Designing a nanobody against a FeoA-like protein

The target is a ferrous iron transporter FeoA-like domain-containing protein from Eubacteriales. Its sequence, which may cover just one domain, is: MVLPLSHIPPASDARIIWIASEPARREKLARQGFIPDEAVHCVCRSLRRRLFLFRVRGRLILLPRKLAGEIFAEIQR

The binder is a 121-residue nanobody that starts as: EVQLLESGGGLVQPGGSLRLSCAASGFTIRDNIMSWVRQAPGKGPEWVSGISAGDGITYYADSVKGRFTISRDNSKNTLYLQMNSLRAEDTAVYYCARFVRIDEFYVLEYRGQGTLVTVSS

Predicted starting complex, target first:
């Protein structure tokens, strides 16, 4: 099942499928490891779901809701 | 310059308690998203707990909920982690960290050497 990163449950692993962000934002995300086929782990999200914490390439990245909603990933078992 | 100095680690038996401190300088703890992150030997960083800027809402990893409490003392610019009911799997170097804004994201910044917590019989 493919979901935006903003909808992936905490403590879940996923594989990035595609990024809908505009080209400049997509390039910035790519520098942090958000690229197709990359593994990502959803660590936590804020109580009001405005901020989302992910682990990608061993790094911890906090994304606002808008950006997390633009990255689509498949939940891994 | 930004500095984070962790302290309070040590050797403790399972079920024991420790309180970690992180003295910050070069920025105001209240104005920043602060976190405790731990790293066990041979593993990547594991986020443990966080406290939001301003209103101070606290968040915990499932592995530590009910056992650990993050707090801050804004007058001393110091972050704390109260760790109760410690287990062997809590053994790690604990780092105080802040999320800094880079472009449209927040990236975790470690500046301190961490403080070692060893939970062993």
């Amino acid at each position: 099942m493919v979901l935006p990163l903003s909808h992936i449950p905490p403590a879940s692993d996923a594989r990035i499928i595609w990024i809908a962000s505009e080209p400049a934002r997509r390039e910035k995300l790519a520098r942090q490891g958000f690229i197709p086929d990359e593994a990502v782990h959803c660590v936590c999200r804020s109580l009001r779901r405005r901020l989302f914490l992910f682990r990608v390439r061993g790094r911890l990245i906090l994304l606002p809701r808008k950006l997390a909603g633009e990255i689509f990933a498949e939940i891994q078992r | 310059e930004v500095q984070l100095l962790e302290s309070g680690g040590g050797l403790v038996q399972p079920g024991g308690s420790l309180r970690l401190s992180c003295a910050a300088s070069g920025f105001t703890i209240r104005d920043n998203i602060m976190s405790w992150v731990r790293q066990a030997p041979g593993k990547g960083p594991e986020w443990v707990s966080g406290i939001s800027a301003g209103d101070g809402i606290t968040y915990y990893a499932d592995s530590v909920k009910g056992r650990f409490t993050i707090s801050r003392d804004n007058s001393k610019n110091t972050l704390y982690l109260q760790m109760n009911s410690l287990r062997a799997e809590d053994t790690a170097v604990y780092y105080c960290a802040r999320f800094v804004r880079i472009d449209e994201f927040y990236v975790l910044e470690y500046r301190g050497q961490g403080t070692l917590v060893t939970v062993s019989s």

The target site has three parts. Strands supply a largely hydrophobic surface that includes L51, L53 and L60 through P64. Helices contribute R25, K28, L29, Q32 and L67, and a loop carries S46, L47, R48 and R50.

Numbering runs sequentially along each chain rather than following an antibody scheme. All structures and binding outcomes here are computed predictions, with no experimental measurements behind them. Every substitution is in the binder and is made on the current lead, the best design so far, beginning with the starting nanobody.

Are Y59→W in CDR2 and Y106→W in CDR3 likely to make the binder stickier toward the target?

Prediction: Yes, likely much stickier. Residue 106 keeps its backbone hydrogen bond and packing with target L62, and as tryptophan also reaches target L51. Residue 59 trades contact with target S46 for a glancing touch on L47. The larger rings may cover more hydrophobic surface, though this design cannot apportion the credit. Both substitutions enter the current lead.

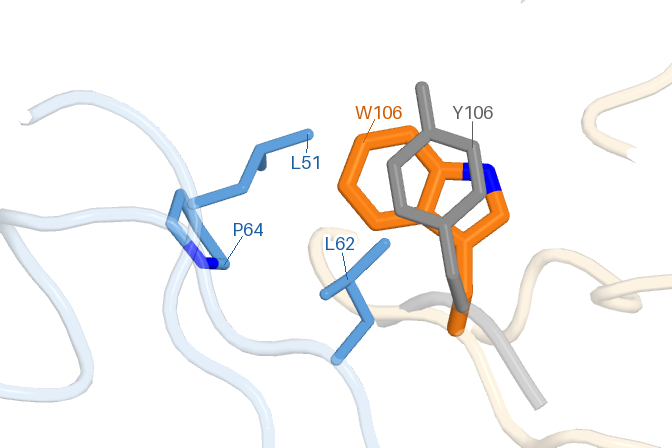
Y106→W beside target L51, L62 and P64, with the old side chain gray, the new one orange and target residues blue. The close-ups each come from a single predicted structure, whose polar contacts are dashed; the discussion ignores those that don't recur across predictions.

Relative to the current lead, is a design with I57→G in CDR2 and F105→G and W106→Y in CDR3 a tighter or a looser binder?

Prediction: Much looser. Binder F105 nestles among target K28, L29, Q32, I61, L63 and L67, whereas glycine only skims the nearby strand. Residue 57 loses target R48, and Y106 retains just the backbone bond to target L62. Binder E104 gains contact with target R25 and K28, but apparently cannot offset so much lost packing.

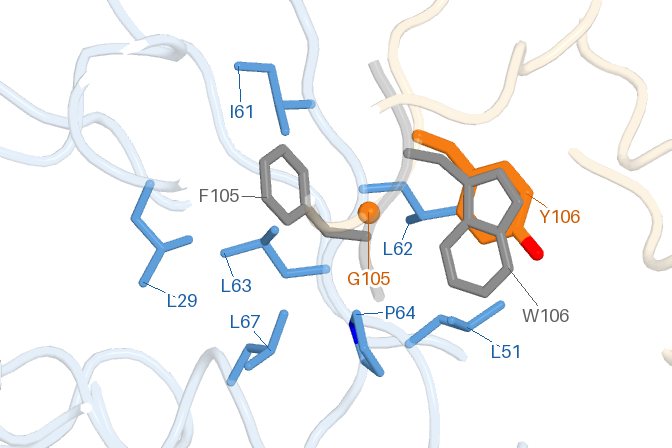
F105→G and W106→Y with target L29, L51, I61, L62, L63 and L67.

Could you say whether D103→S, V107→Y and L108→S, all in CDR3, are favourable for binding?

Prediction: No, strongly unfavourable. In the current lead, D103 forms a salt bridge with target K28, V107 rests against target Q32 and I61, and L108 meets target L60 through both side chain and backbone. The new design cannot be placed reliably on the target, so its contacts offer no explanation.

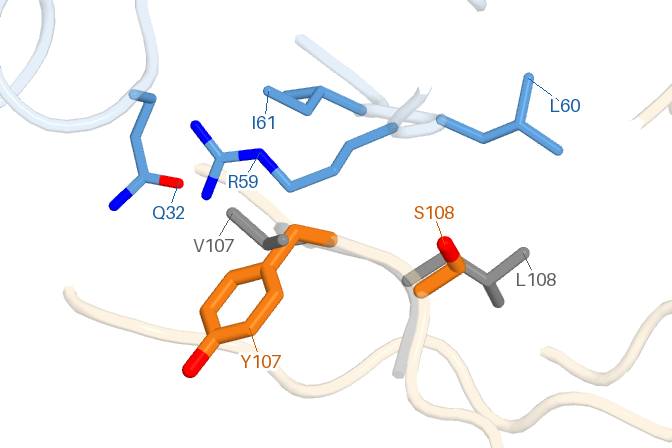
V107→Y and L108→S with target Q32, R59, L60 and I61.

Does combining I57→P, W59→Y and W106→I raise binding?

Prediction: It doesn't; it lowers it sharply. No dependable binding arrangement emerges. The substitutions remove the isoleucine lying against target R48 and both tryptophans, including the one covering target L51 and L62. Proline may also distort CDR2, but the effects cannot be separated.

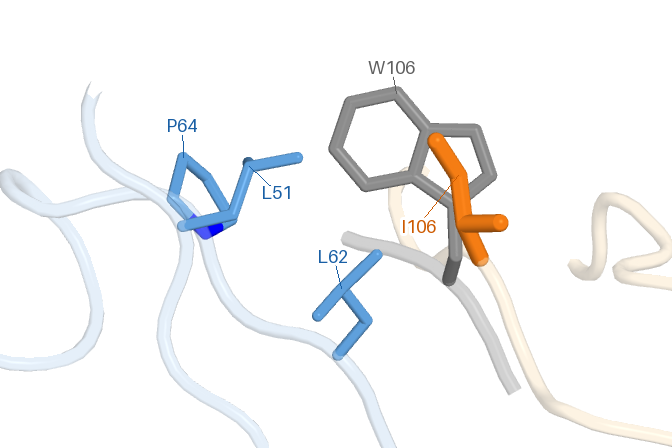
W106→I with target L51, L62 and P64.

Is L108→V alone likely to make the binder stickier?

Prediction: No, likely less sticky. Both residues lie against target L60 and form a backbone hydrogen bond with it, so the contacts show no obvious cause. Valine is shorter and branches closer to the backbone, which may make the fit less snug.

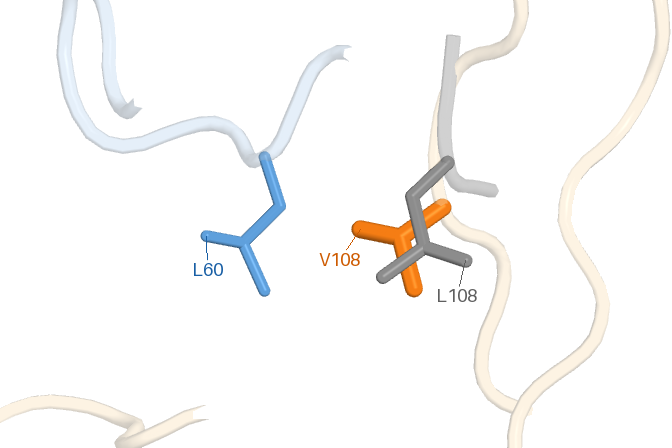
L108→V beside target L60.

Relative to the current lead, is the I57→D design tighter or looser?

Prediction: Tighter. Isoleucine leans on target R48, while aspartate sits lightly beside target S46, L47 and R48. No salt bridge appears, but a negative charge plausibly suits a target loop bearing R48 and R50, since charges attract even without close contact. D57 joins the current lead.

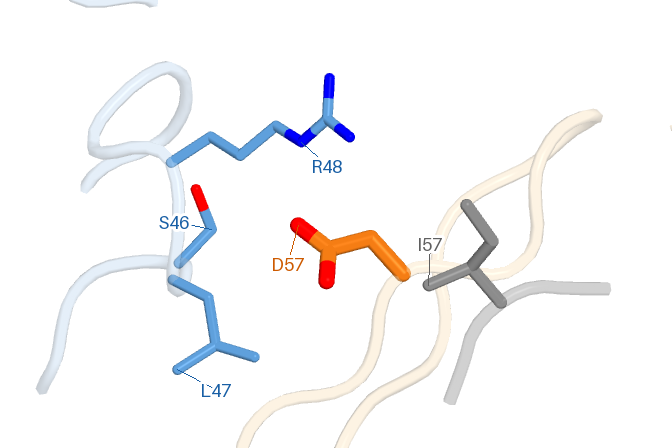
I57→D beside target S46, L47 and R48.

Would W59→Y together with L108→T be a favourable change?

Prediction: No, strongly unfavourable. In the current lead, W59 now lies against target S46, L51 and L62; tyrosine reaches only S46 and L47. T108 keeps the contacts with target L60 and adds a hydrogen bond to its backbone. That extra bond does not rescue the design, perhaps because hydrophobic contact is lost at 59.

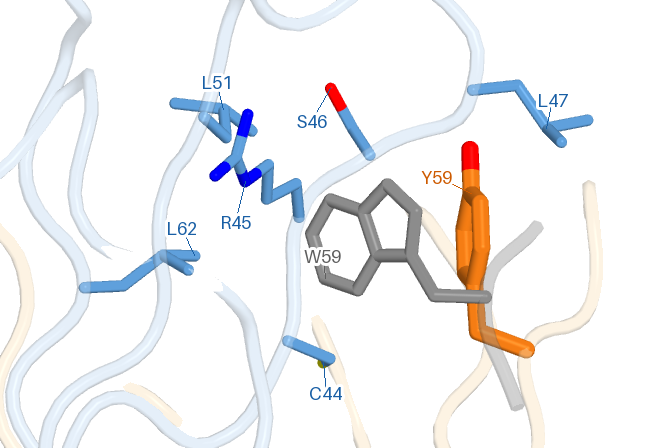
W59→Y with target S46, L47, L51 and L62.

Does W59→Y on its own raise binding?

Prediction: It doesn't; it lowers it greatly. Tyrosine keeps target S46 but loses L51 and L62. This design isolates position 59, and suggests that tryptophan's larger ring system matters because it spans from the target loop to the strand leucines.

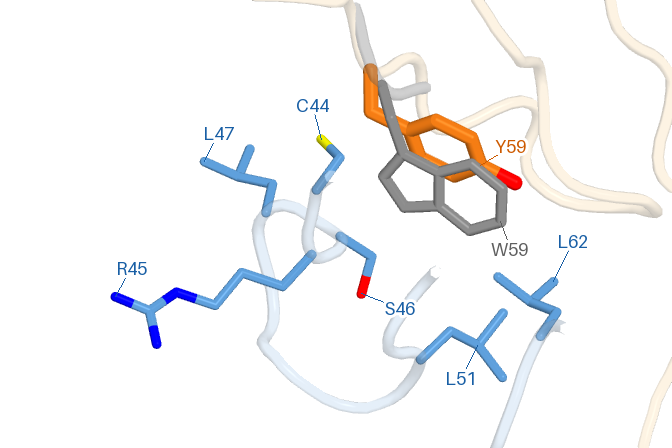
W59→Y with target C44, R45, S46, L47, L51 and L62.

Are D57→L, F105→E and V107→F likely to make the binder stickier?

Prediction: No, likely far less sticky. The modelled complex is too uncertain to supply new contacts. Plausible costs include removing the acid near target R48 and putting a charge where F105 meets target L29, I61, L63 and L67. The effect of enlarging V107, which touches target I61, is unclear.

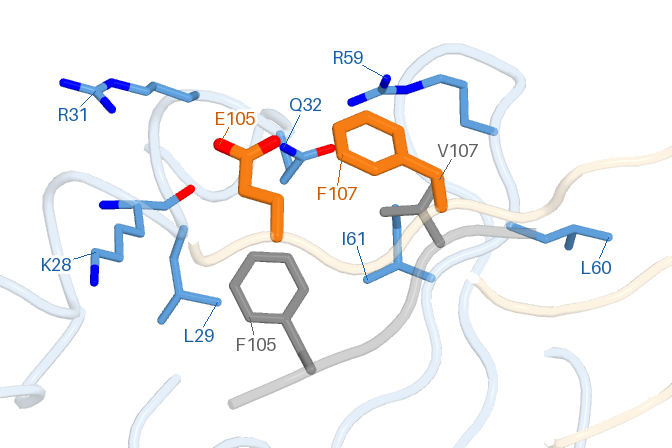
F105→E and V107→F, overlaid on the earlier design's pose, with target K28, L29, Q32, R59 and I61.

Is a design with F105→I and V107→D tighter or looser than the current lead?

Prediction: Much looser. Isoleucine keeps target L29, Q32 and L63 but loses K28, I61 and L67. D107 stays against target I61 and gains a salt bridge to target R59, while binder D55 gains one to target R48. The new charge pairs may fail to repay the loss of the aromatic ring, although D107 could carry its own cost.

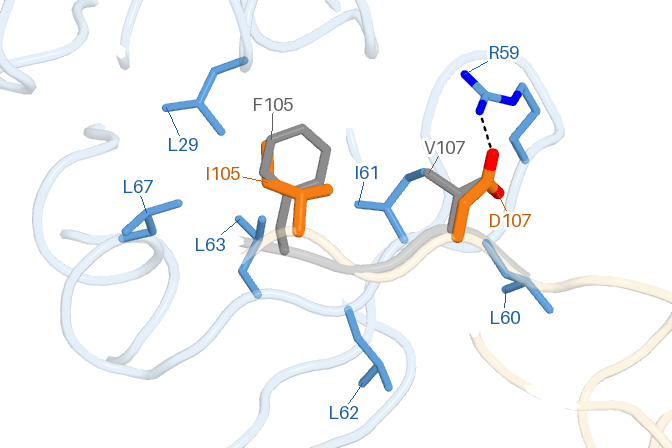
F105→I and V107→D with target L29, R59, I61, L63 and L67.

Could you say whether W59→Y, F105→G and W106→Y together favour binding?

Prediction: No, they are strongly unfavourable. Both tyrosines touch target L62 but miss L51, and glycine gives up the ring's packing against the target helices. Binder D103 loses its salt bridge to target K28, and L108 its backbone bond to target L60. Binder D55 gains salt bridges to target R48 and R50, yet polar gains again seem a poor exchange for large aromatic side chains.

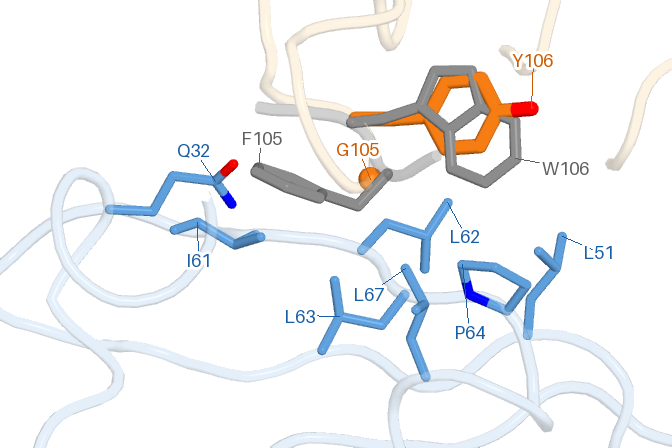
F105→G and W106→Y with target Q32, L51, I61, L62, L63 and L67.

Does combining D57→R in CDR2 with E104→N and L108→G in CDR3 raise binding?

Prediction: It doesn't; it lowers it. R57 brings a positive charge close to target R48 and R50. G108 keeps the backbone bond to target L60 but has no side chain to pack there. N104 hydrogen-bonds to target R25, which E104 only grazes, while binder D103 loses its salt bridge. Repulsion and lost packing are reasonable suspects, though neither is isolated.

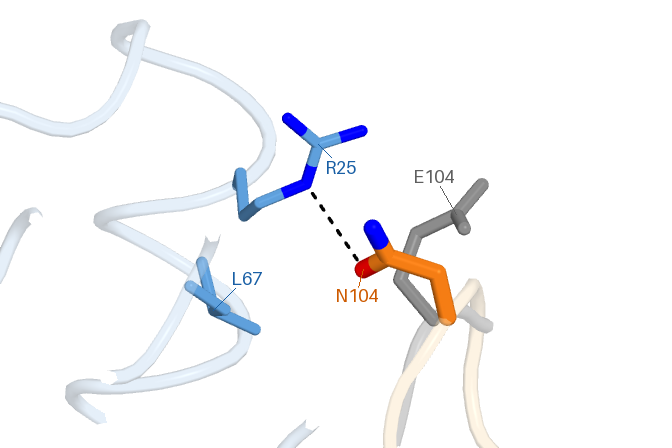
E104→N with target R25 and L67.

Is S52→D in CDR2 likely to make the binder stickier?

Prediction: No, likely about unchanged. Serine has no consistent target partner, while aspartate forms a salt bridge with target R50. The attraction may only just repay the cost of stripping water from the charges. The current lead keeps S52.

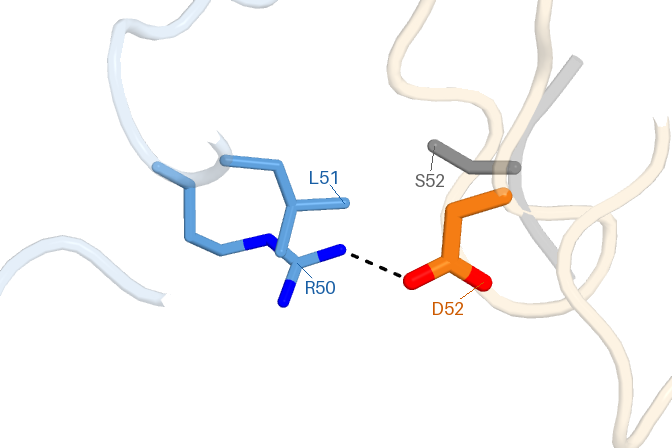
S52→D with target R50 and L51.

Is a design with I33→P in CDR1, plus D57→I and W106→Y, tighter or looser than the current lead?

Prediction: Much looser. It finds no trustworthy placement, so only the old contacts offer clues. Binder I33 and W106 both press against target L62, and altering both may undermine that patch, while D57→I undoes an earlier predicted gain.

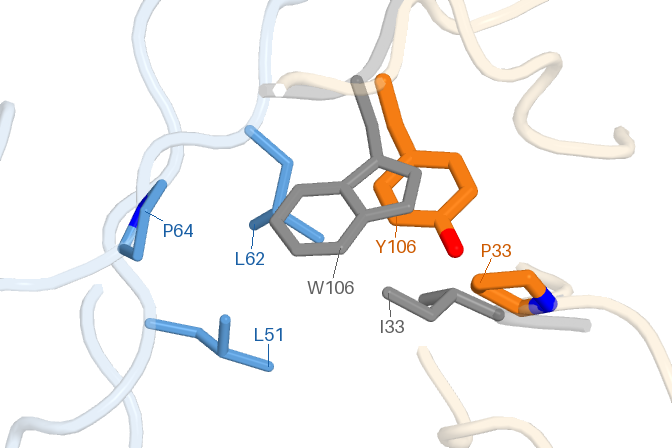
W106→Y and I33→P with target L51, L62 and P64.

Would S52→D, D103→G and F105→W together be favourable for binding?

Prediction: Yes, favourable. W105 meets the same target residues as phenylalanine and may fill the space between them more fully. G103 gives up the salt bridge to target K28, and binder V107 loses target I61. Meanwhile D52 pairs with target R50, and binder D55 gains salt bridges to target R48 and R50. S52→D is about neutral alone, so the gain probably needs at least one of its companions. All three enter the current lead.

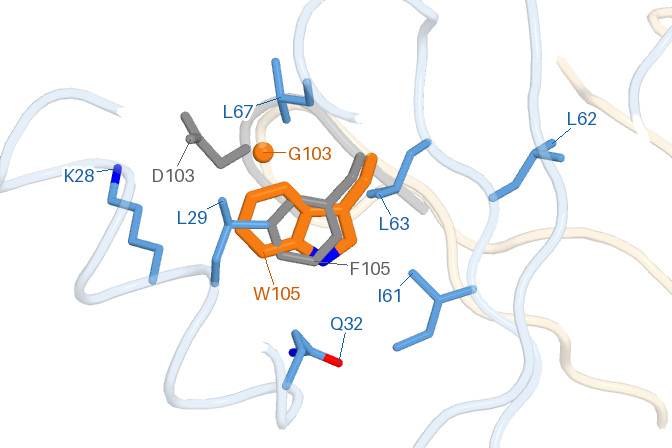
F105→W and D103→G with target K28, L29, Q32, I61, L63 and L67.

Do E104→L and W106→R raise binding?

Prediction: They don't; they lower it sharply. Leucine still touches target R25 but cannot form the salt bridge that E104 makes in the current lead. R106 keeps the backbone bond and packing with target L62 but loses L51. A lost charge pair and a positive side chain on a hydrophobic patch could both contribute.

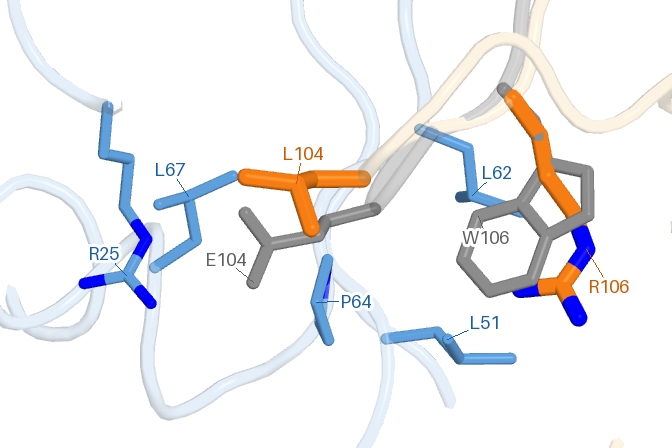
W106→R and E104→L with target R25, L51, L62, P64 and L67.

Is D57→G likely to make the binder stickier?

Prediction: No, likely less sticky. In the current lead, D57 hydrogen-bonds to target S46 and the backbone of target L47 and R48, and forms a salt bridge with target R50. Glycine merely brushes R48. Binder D52, D55 and T58 each lose a bond to the same loop, suggesting that D57 also helps position its neighbours. D57 stays.

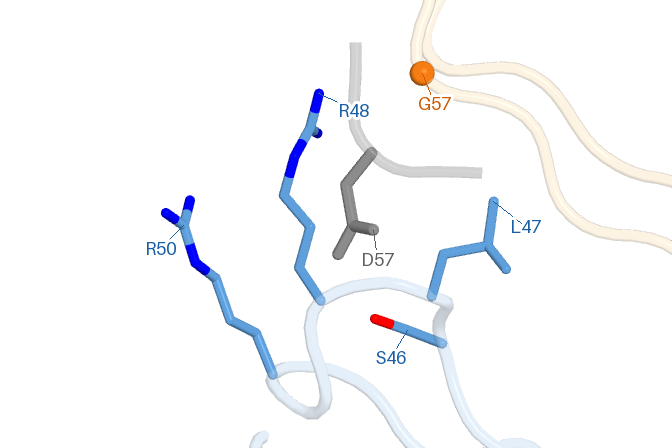
D57→G with target S46, L47, R48 and R50.

The best design overall carries S52→D, I57→D, Y59→W, D103→G, F105→W and Y106→W. It has a confidently modelled interface and is predicted to bind far better than the starting nanobody. Its sequence is: EVQLLESGGGLVQPGGSLRLSCAASGFTIRDNIMSWVRQAPGKGPEWVSGIDAGDGDTWYADSVKGRFTISRDNSKNTLYLQMNSLRAEDTAVYYCARFVRIGEWWVLEYRGQGTLVTVSS

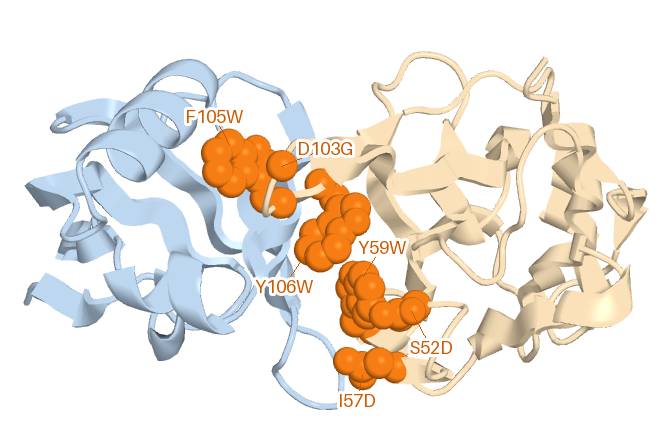
The whole final complex, with the target pale blue, the binder pale orange and side chains that differ from the start as orange spheres.

Against this target, the predictions favour large aromatic side chains at three binder positions. Tryptophans at 59 and 106 cover target L51 and L62, and tryptophan or phenylalanine at 105 fits between the target's helical residues and its strand residues I61 and L63. The evidence is cleanest at 59, where even tyrosine is a large step down. Around these, the best design keeps I33, W47 and F99 against the target strands, along with backbone hydrogen bonds from 106 and 108 to target L62 and L60. Leucine is preferred to valine at 108.

The predictions also favour acidic side chains facing the target loop at R48 and R50, most clearly binder D57, accompanied by D52 and D55. Binder E104 pairs with target R25, though its contribution is never isolated, and the salt bridge from 103 can be given up. They argue against shrinking the aromatic side chains or stripping 57 to glycine, and designs with a charge at 105 or 106, a positive charge at 57, or proline at 33 or 57 all fare worse, albeit alongside other substitutions. An added salt bridge does not by itself promise better predicted binding, so preserve the hydrophobic packing first.